Q: The target is a DUF2384 domain-containing protein from Cytophagaceae.

Target sequence: MILVCESEQAEGATVSASLPRTNPRSLLQVVSRYREILTSVTQRAAQEDAPTVASFLGLSLTNYYTKRRGELPFTYADVTRLTHRYGTEQERADLQRFFQVRDGLYSWLQNSPIPLVRFRRLLGLQHYRDFSRRGQHPDTWRLYDLEKIGQFLAQVGQV

Starting binder: DEEEEEEEREDLRFLRYMARLLRERRRISLEELERLFRAIFADRSPREYRRYYREFQAIVRRARQ

In silico complex, binder last:
């Protein structure tokens, strides 16, 4: 499909028409990178005294172990803190790129030709307001949501 | 209701976008355009899908004339 492609986007277009960080390739890349960063920083943190890590994250020891076992997800705030302390400079930069893409995604979808209803239904949301919250509160995007959107856009040729 | 009206406006805007792509011929083949239509409207009821498909077919006919 030829709806959006890096070679077809004009230089000097409006910000919404030329947001290169929200194309489907960029979206899937930053999601994949986020997962790699999460894996690396949690592994490094696991080498340190667990009460120390839990205290650093503002978590009880029990909640920290629950998250480490995979029974509860680390939040975006948790990952930011872990990456600040245990990440490389490149990992910190890559995490910021992920947040830039996440934070701009709703506006990008609003300005795309694809109907927003398609994305709302893709994510299983019954009401427009549940979907539109992502624009005002980007931390409500689940990582899974971003991945599903990226995969759909790649399928329809938004590579 | 207001959500349904907004969703229909977005669907009609997408159909107008498809018409524009077809007029520019160099951007998309008819096969690619039909695949795009199916991917976007796959989640509609059969009644809605047929309605929009008829509009899509009218767009294709006008462009071929």
């Amino acid at each position: 499909m030829i709806l959006v492609c890096e070679s077809e986007q004009a230089e000097g277009a409006t910000v919404s028409a030329s947001l290169p960080r929200t194309n489907p390739r960029s979206l899937l890349q930053v999601v994949s990178r986020y997962r790699e960063i999460l894996t690396s920083v949690t592994q490094r943190a696991a080498q340190e005294d667990a009460p120390t890590v839990a205290s650093f994250l503002g978590l009880s020891l029990t909640n920290y172990y629950t998250k480490r076992r995979g029974e509860l997800p680390f939040t975006y705030a948790d990952v930011t803190r872990l990456t600040h302390r245990y990440g490389t400079e490149q990992e910190r930069a890559d995490l910021q790129r992920f947040f830039q893409v996440r934070d701009g995604l709703y506006s990008w979808l609003q300005n795309s030709p694809i109907p927003l209803v398609r994305f709302r239904r893709l994510l299983g949301l019954q009401h427009y307001r549940d979907f539109s919250r992502r624009g005002q509160h980007p931390d409500t995007w689940r990582l899974y949501d971003l991945e599903k959107i990226g995969q759909f856009l790649a399928q329809v040729g938004q590579v | 209701d207001e959500e349904e009206e907004e969703e229909e406006r977005e669907d009609l805007r997408f159909l107008r976008y498809m018409a524009r792509l077809l007029r520019e011929r160099r951007r998309i083949s008819l096969e690619e355009l039909e695949r795009l239509f199916r991917a976007i409207f796959a989640d509609r009821s059969p009644r809605e899908y047929r309605r929009y498909y008829r509009e899509f077919q009218a767009i294709v006919r006008r462009a071929r004339q």

A: All structures and binding effects here come from computation, not measurement.

Q: In the first round, is the binder improved by glutamine in place of Glu3 and proline in place of Glu10?

A: No, it's a predicted step backward. Neither version settles reliably on the target, so contacts can't explain why. Both positions are in the binder's first helix, which proline may disrupt.

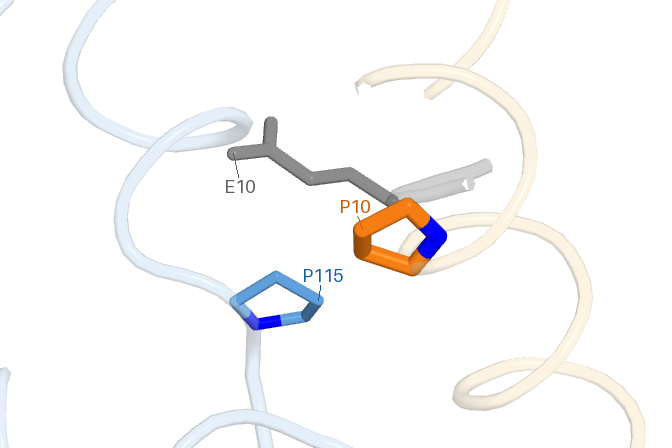
Proline in place of Glu10 near target Pro115, with the old binder overlaid on the new pose; old side chains are gray, new ones orange and target residues blue. Throughout, dashed lines are the polar contacts of just the one model drawn; the text counts only contacts that most of the models share.

Q: Is it a worse binder with phenylalanine in place of Glu32, Arg35 and Leu36?

A: Yes, it's predicted to bind worse. Its placement remains uncertain, and three bulky rings may crowd the second helix.

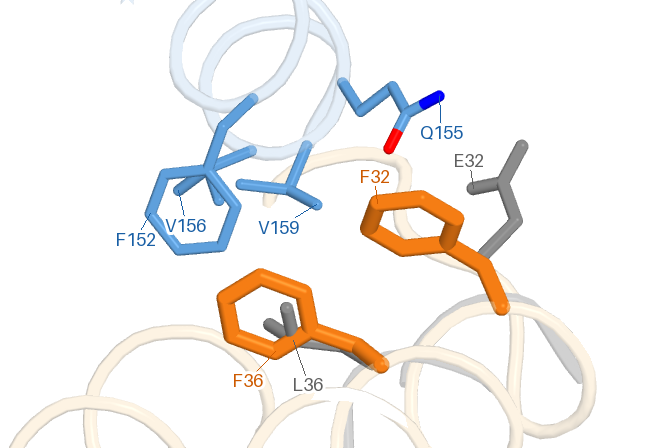
Phenylalanine in place of Glu32 and Leu36, old binder overlaid, near target Phe152, Gln155, Val156 and Val159.

Q: Should I worry about tyrosine in place of Ala39?

A: Yes, binding is predicted to worsen. This large, polar-tipped ring on the second helix yields no dependable binding arrangement.

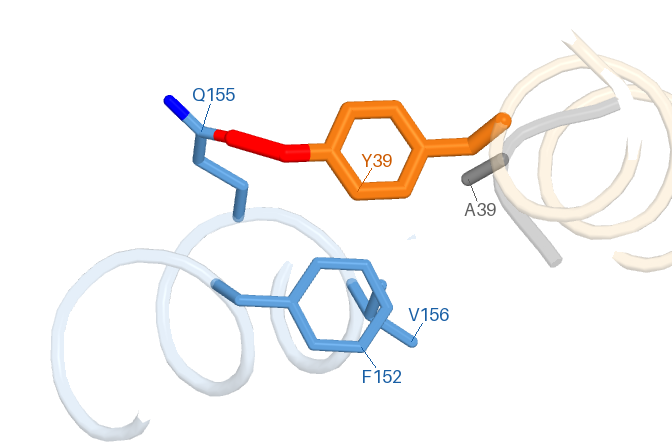
Tyrosine in place of Ala39, near target Phe152, Gln155 and Val156.

Q: Suppose histidine goes in place of Glu10 and isoleucine in place of Phe14. What happens?

A: Binding would probably weaken. The first helix gives up a charge and swaps a flat ring for a branched chain, but there are no trustworthy contacts to interpret.

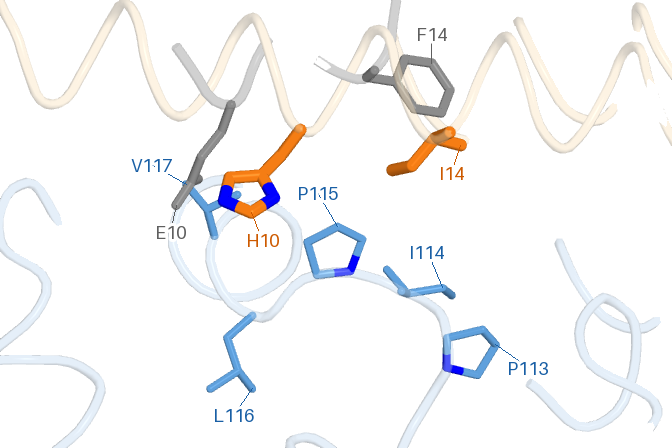
Histidine in place of Glu10 and isoleucine in place of Phe14, near target Pro113 through Val117.

Q: Would threonine in place of Glu3, phenylalanine in place of Ile40 and tryptophan in place of Arg44 beat the best design so far?

A: Probably not; the variant is predicted to fall short. Despite the added aromatic surface, its position stays unresolved. The starting binder remains the best.

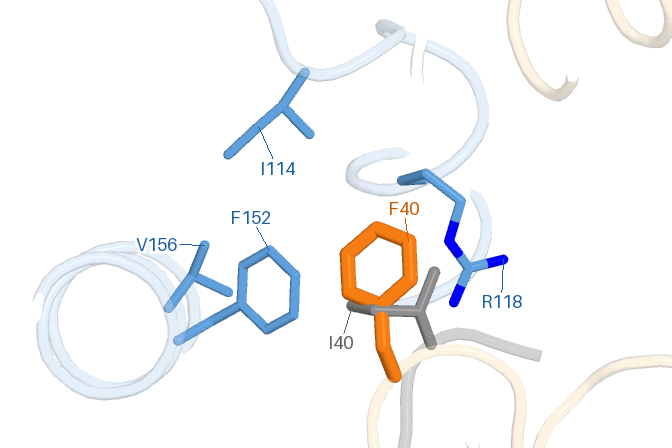
Phenylalanine in place of Ile40, old binder overlaid, near target Ile114, Arg118, Phe152 and Val156.

Q: With leucine in place of Ala39, does the binder hold on as well as before?

A: Yes, and far better in the prediction. A well-defined complex appears, with Leu39 nestled against the target's Phe152, Gln155 and Val156 and its backbone hydrogen-bonded to target Arg118. Leucine plausibly fills a mostly hydrophobic patch that alanine is too short for and tyrosine fits poorly. It carries forward.

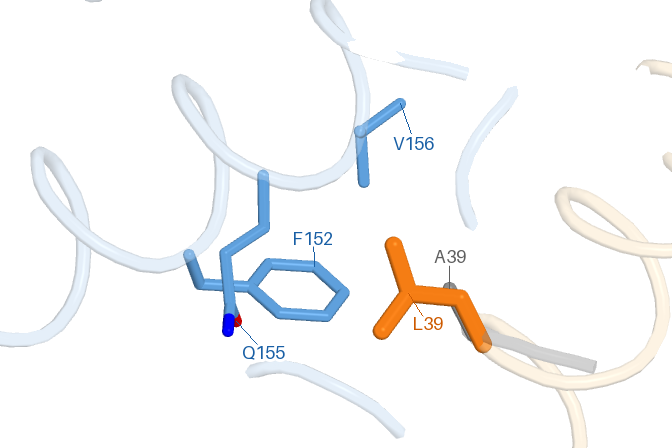
Leucine in place of Ala39, near target Phe152, Gln155 and Val156.

Q: Is phenylalanine in place of Glu7, with asparagine in place of Arg44, an improvement?

A: No, it's a large predicted step backward, and the defined arrangement disappears. Glu7, on the first helix, rests against target Val117 and forms a salt bridge with target Arg120, which phenylalanine cannot do. That loss may outweigh removing loop residue Arg44 from beside the target's similarly charged Arg121, though the mutations aren't separated.

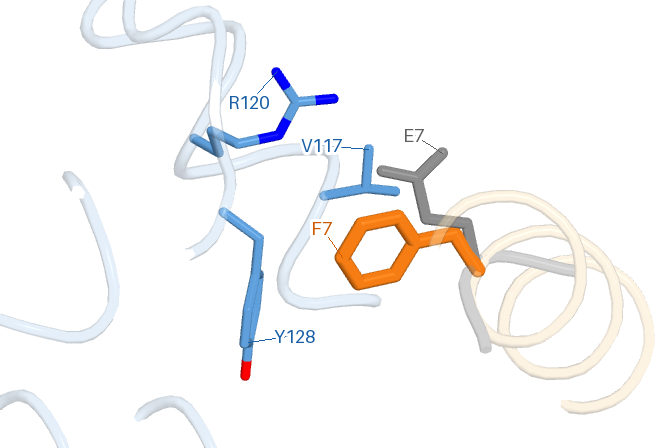
Phenylalanine in place of Glu7, near target Val117, Arg120 and Tyr128.

Q: Is the binder worse with glycine in place of Arg27?

A: No, it's predicted to bind better, and Gly27 stays. Neither residue makes lasting contact with the target, and binder Glu3 loses a hydrogen bond to the backbone of target Tyr128. Contacts don't explain the gain; glycine may ease the turn in this loop.

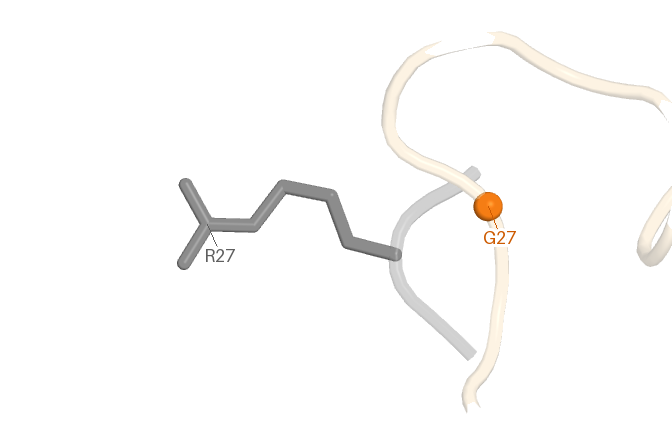
Glycine in place of Arg27, with no target residue close enough to show.

Q: Might valine in place of Ile40 wreck binding?

A: No, it seems to leave predicted binding alone. The shorter side chain keeps touching target Pro115 and the backbone still bonds to target Arg118, but contact with target Ile114 goes. Binder Glu10 and Ile28 also slip away from target Leu116 and Ile2, respectively. With no gain, Ile40 stays for this round.

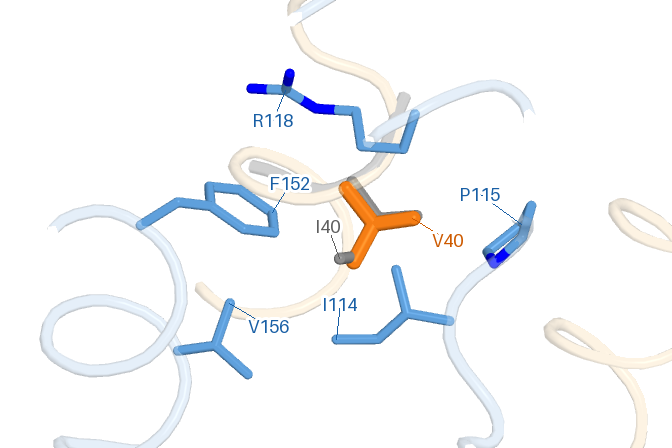
Valine in place of Ile40, near target Ile114, Pro115, Arg118, Phe152 and Val156.

Q: What would glycine in place of Ala19 do?

A: Probably very little to predicted binding. Neither residue at this first-helix position engages the target. Binder Phe14 picks up contact with target Ile114, without evident benefit, and the mutation isn't kept.

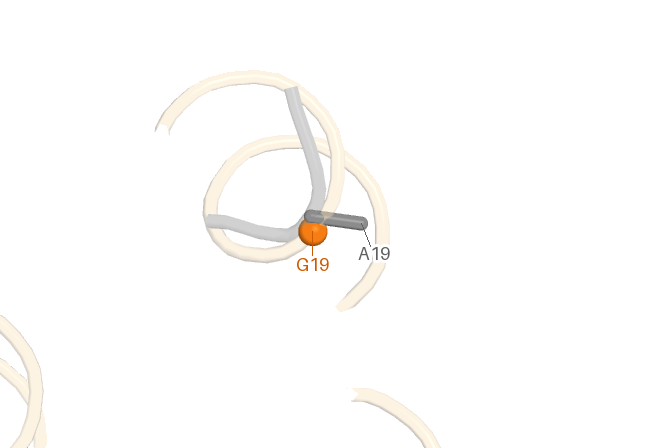
Glycine in place of Ala19, with no target residue close enough to show.

Q: Would glutamine in place of Glu10, plus valine in place of Ile40, beat the best design so far?

A: Most likely, yes, and both carry forward. Like glutamate, Gln10 lies against target Pro115 and hydrogen-bonds to the backbone of target Leu116, though it no longer packs with that leucine. Val40 again gives up target Ile114. Binder Ile28 leaves target Ile2, and binder Asp43 loses its salt bridge to target Arg118.

Since valine alone changes little, the predicted gain points to glutamine, at least in this pairing. A neutral amide may be easier to bury beside a nonpolar patch than a charge.

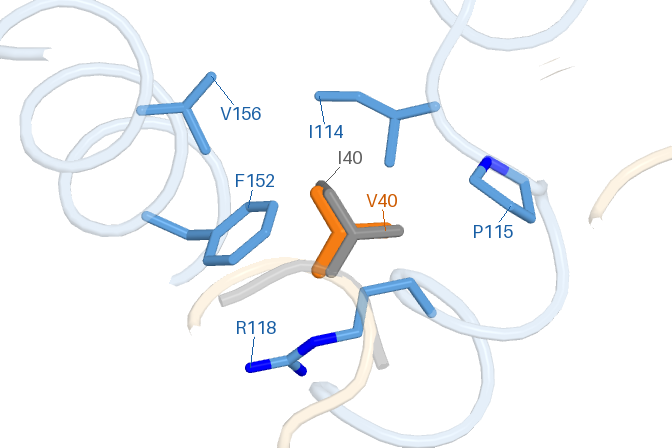
Valine in place of Ile40, near target Ile114, Pro115, Arg118, Phe152 and Val156.

Q: Does it hold on as well with glutamine in place of Glu7, proline in place of Arg26 and threonine in place of Arg44?

A: No, its predicted hold is much weaker. Gln7 still touches target Val117 but lacks the salt bridge to target Arg120. Position 26 stays clear of the target, while Thr44 trades repulsion from target Arg121 for a hydrogen bond to target Arg118.

Elsewhere, binder Asp11 pairs with target Arg118, and binder Arg25 and Ile28 reach target Val159 as binder Arg35 leaves it. Leu39 loses its backbone bond to target Arg118, and Val40 leaves target Pro115. The new contacts apparently don't compensate, but no single mutation can be blamed.

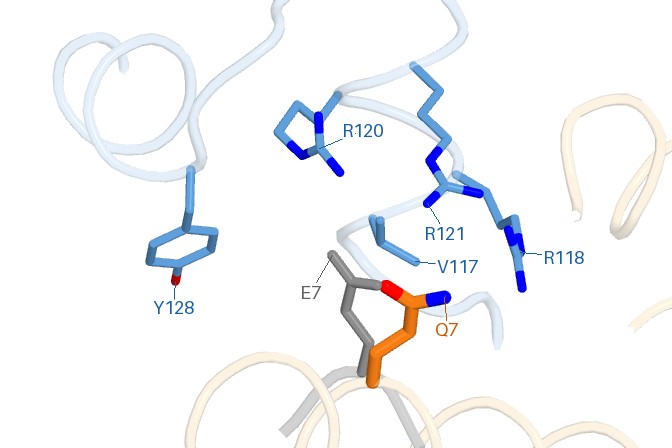
Glutamine in place of Glu7, near target Val117, Arg118, Arg120, Arg121 and Tyr128.

Q: Is aspartate in place of Tyr17, with isoleucine in place of Arg44, an improvement?

A: No, it's predicted to be far worse, with no reliable placement. Tyr17, on the first helix, covers target Pro113, and a short, charged aspartate is probably a poor substitute for that ring. Isoleucine removes the charge near target Arg121, but its own effect is unknown.

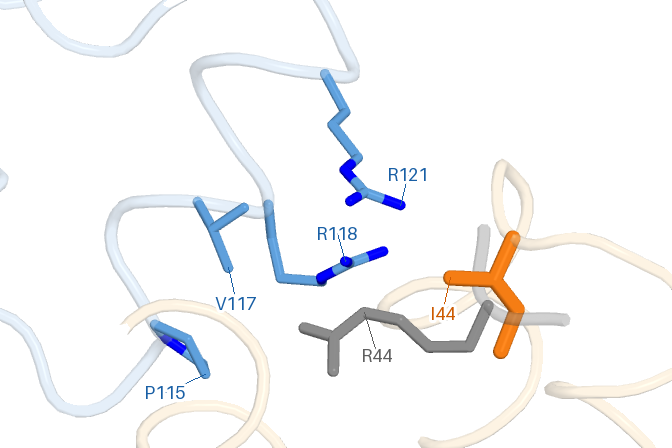
Isoleucine in place of Arg44, near target Pro115, Val117, Arg118 and Arg121.

Q: Is the binder worse with lysine in place of Glu48 and Gln57, and phenylalanine in place of Tyr49?

A: No, it's predicted to bind better, so all three are kept. They sit on the third helix, with no persistent target contact before or after. Binder Asp43 regains its salt bridge to target Arg118, suggesting an indirect effect that can't be assigned to one mutation.

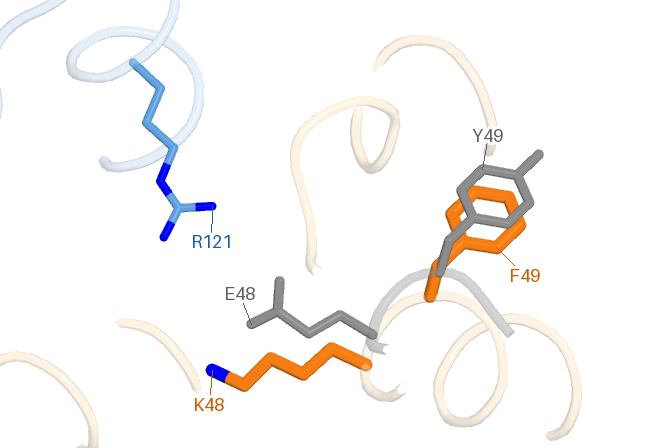
Lysine in place of Glu48 and phenylalanine in place of Tyr49, with target Arg121.

Q: Should valine in place of Ala42 worry me?

A: No, predicted binding is about the same. Either loop residue only grazes target Arg118, so the extra bulk seems to have little to grip. Ala42 stays.

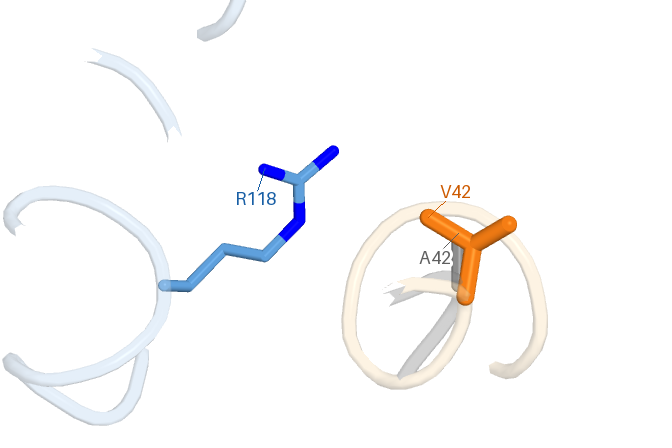
Valine in place of Ala42, near target Arg118.

Q: Suppose valine goes in place of Phe14 and phenylalanine in place of Leu39. What happens?

A: Binding would probably weaken sharply, and the complex is no longer well defined. Phe14 spans the target's Pro113, Ile114 and Pro115, while Leu39 fits against target Gln155 and Val156. Valine may be too small for the first site and phenylalanine too bulky for the second, as tyrosine's result hints. Either could be responsible.

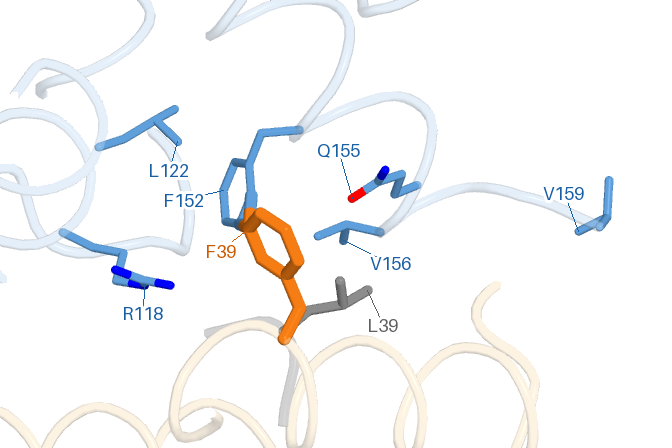
Phenylalanine in place of Leu39, near target Arg118, Leu122, Phe152, Gln155, Val156 and Val159.

Q: Would tryptophan in place of Glu7, isoleucine in place of Arg25 and valine in place of Ile28 beat the best design so far?

A: Probably not; it's predicted to fall far short. Trp7 keeps target Val117 and reaches target Tyr128, but forfeits the salt bridge to target Arg120. Loop positions 25 and 28 have no stable target contact either way, while binder Asp43 loses its packing and salt bridge with target Arg118. The lost charge pairs are a plausible cause.

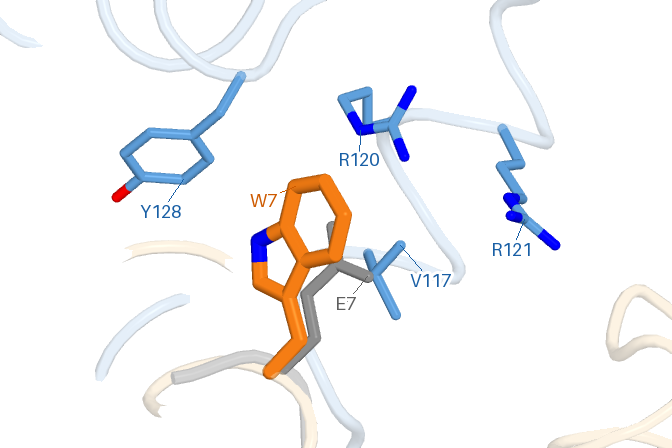
Tryptophan in place of Glu7, near target Val117, Arg120, Arg121 and Tyr128.

Q: Which design is best overall?

A: The one carrying Gln10, Gly27, Leu39, Val40, Lys48, Phe49 and Lys57, which is predicted to bind far better than the start.

Final binder: DEEEEEEERQDLRFLRYMARLLRERRGISLEELERLFRLVFADRSPRKFRRYYREFKAIVRRARQ

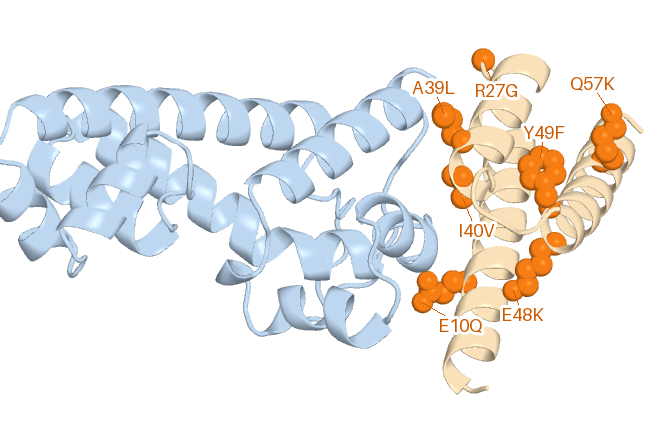
The final complex, with the target pale blue, the binder pale orange and side chains that differ from the start as orange spheres.

Q: What does this target want from a binder?

A: The predictions favor leucine at binder position 39 most clearly, against target Gln155 and Val156, with binder Glu32, Arg35 and Leu36 gathered around target Val159. The target's Pro113 to Pro115 loop appears to suit aromatic rings at binder positions 14 and 17 and a branched hydrophobic residue at 40. Neutral glutamine is favored at 10, bonding to the backbone of target Leu116.

Acidic residues complete the modelled interface: binder Glu7 pairs with target Arg120, and binder Asp43 with target Arg118. Away from the interface, the predictions favor Gly27 and the third-helix mutations as a group.

They argue against aromatic rings at 39 and, less firmly, against shrinking Phe14 or Tyr17 or removing Glu7's charge, since those changes always come with others. Binder Arg44 looks awkward beside target Arg121, yet no variant replacing it is predicted to do better.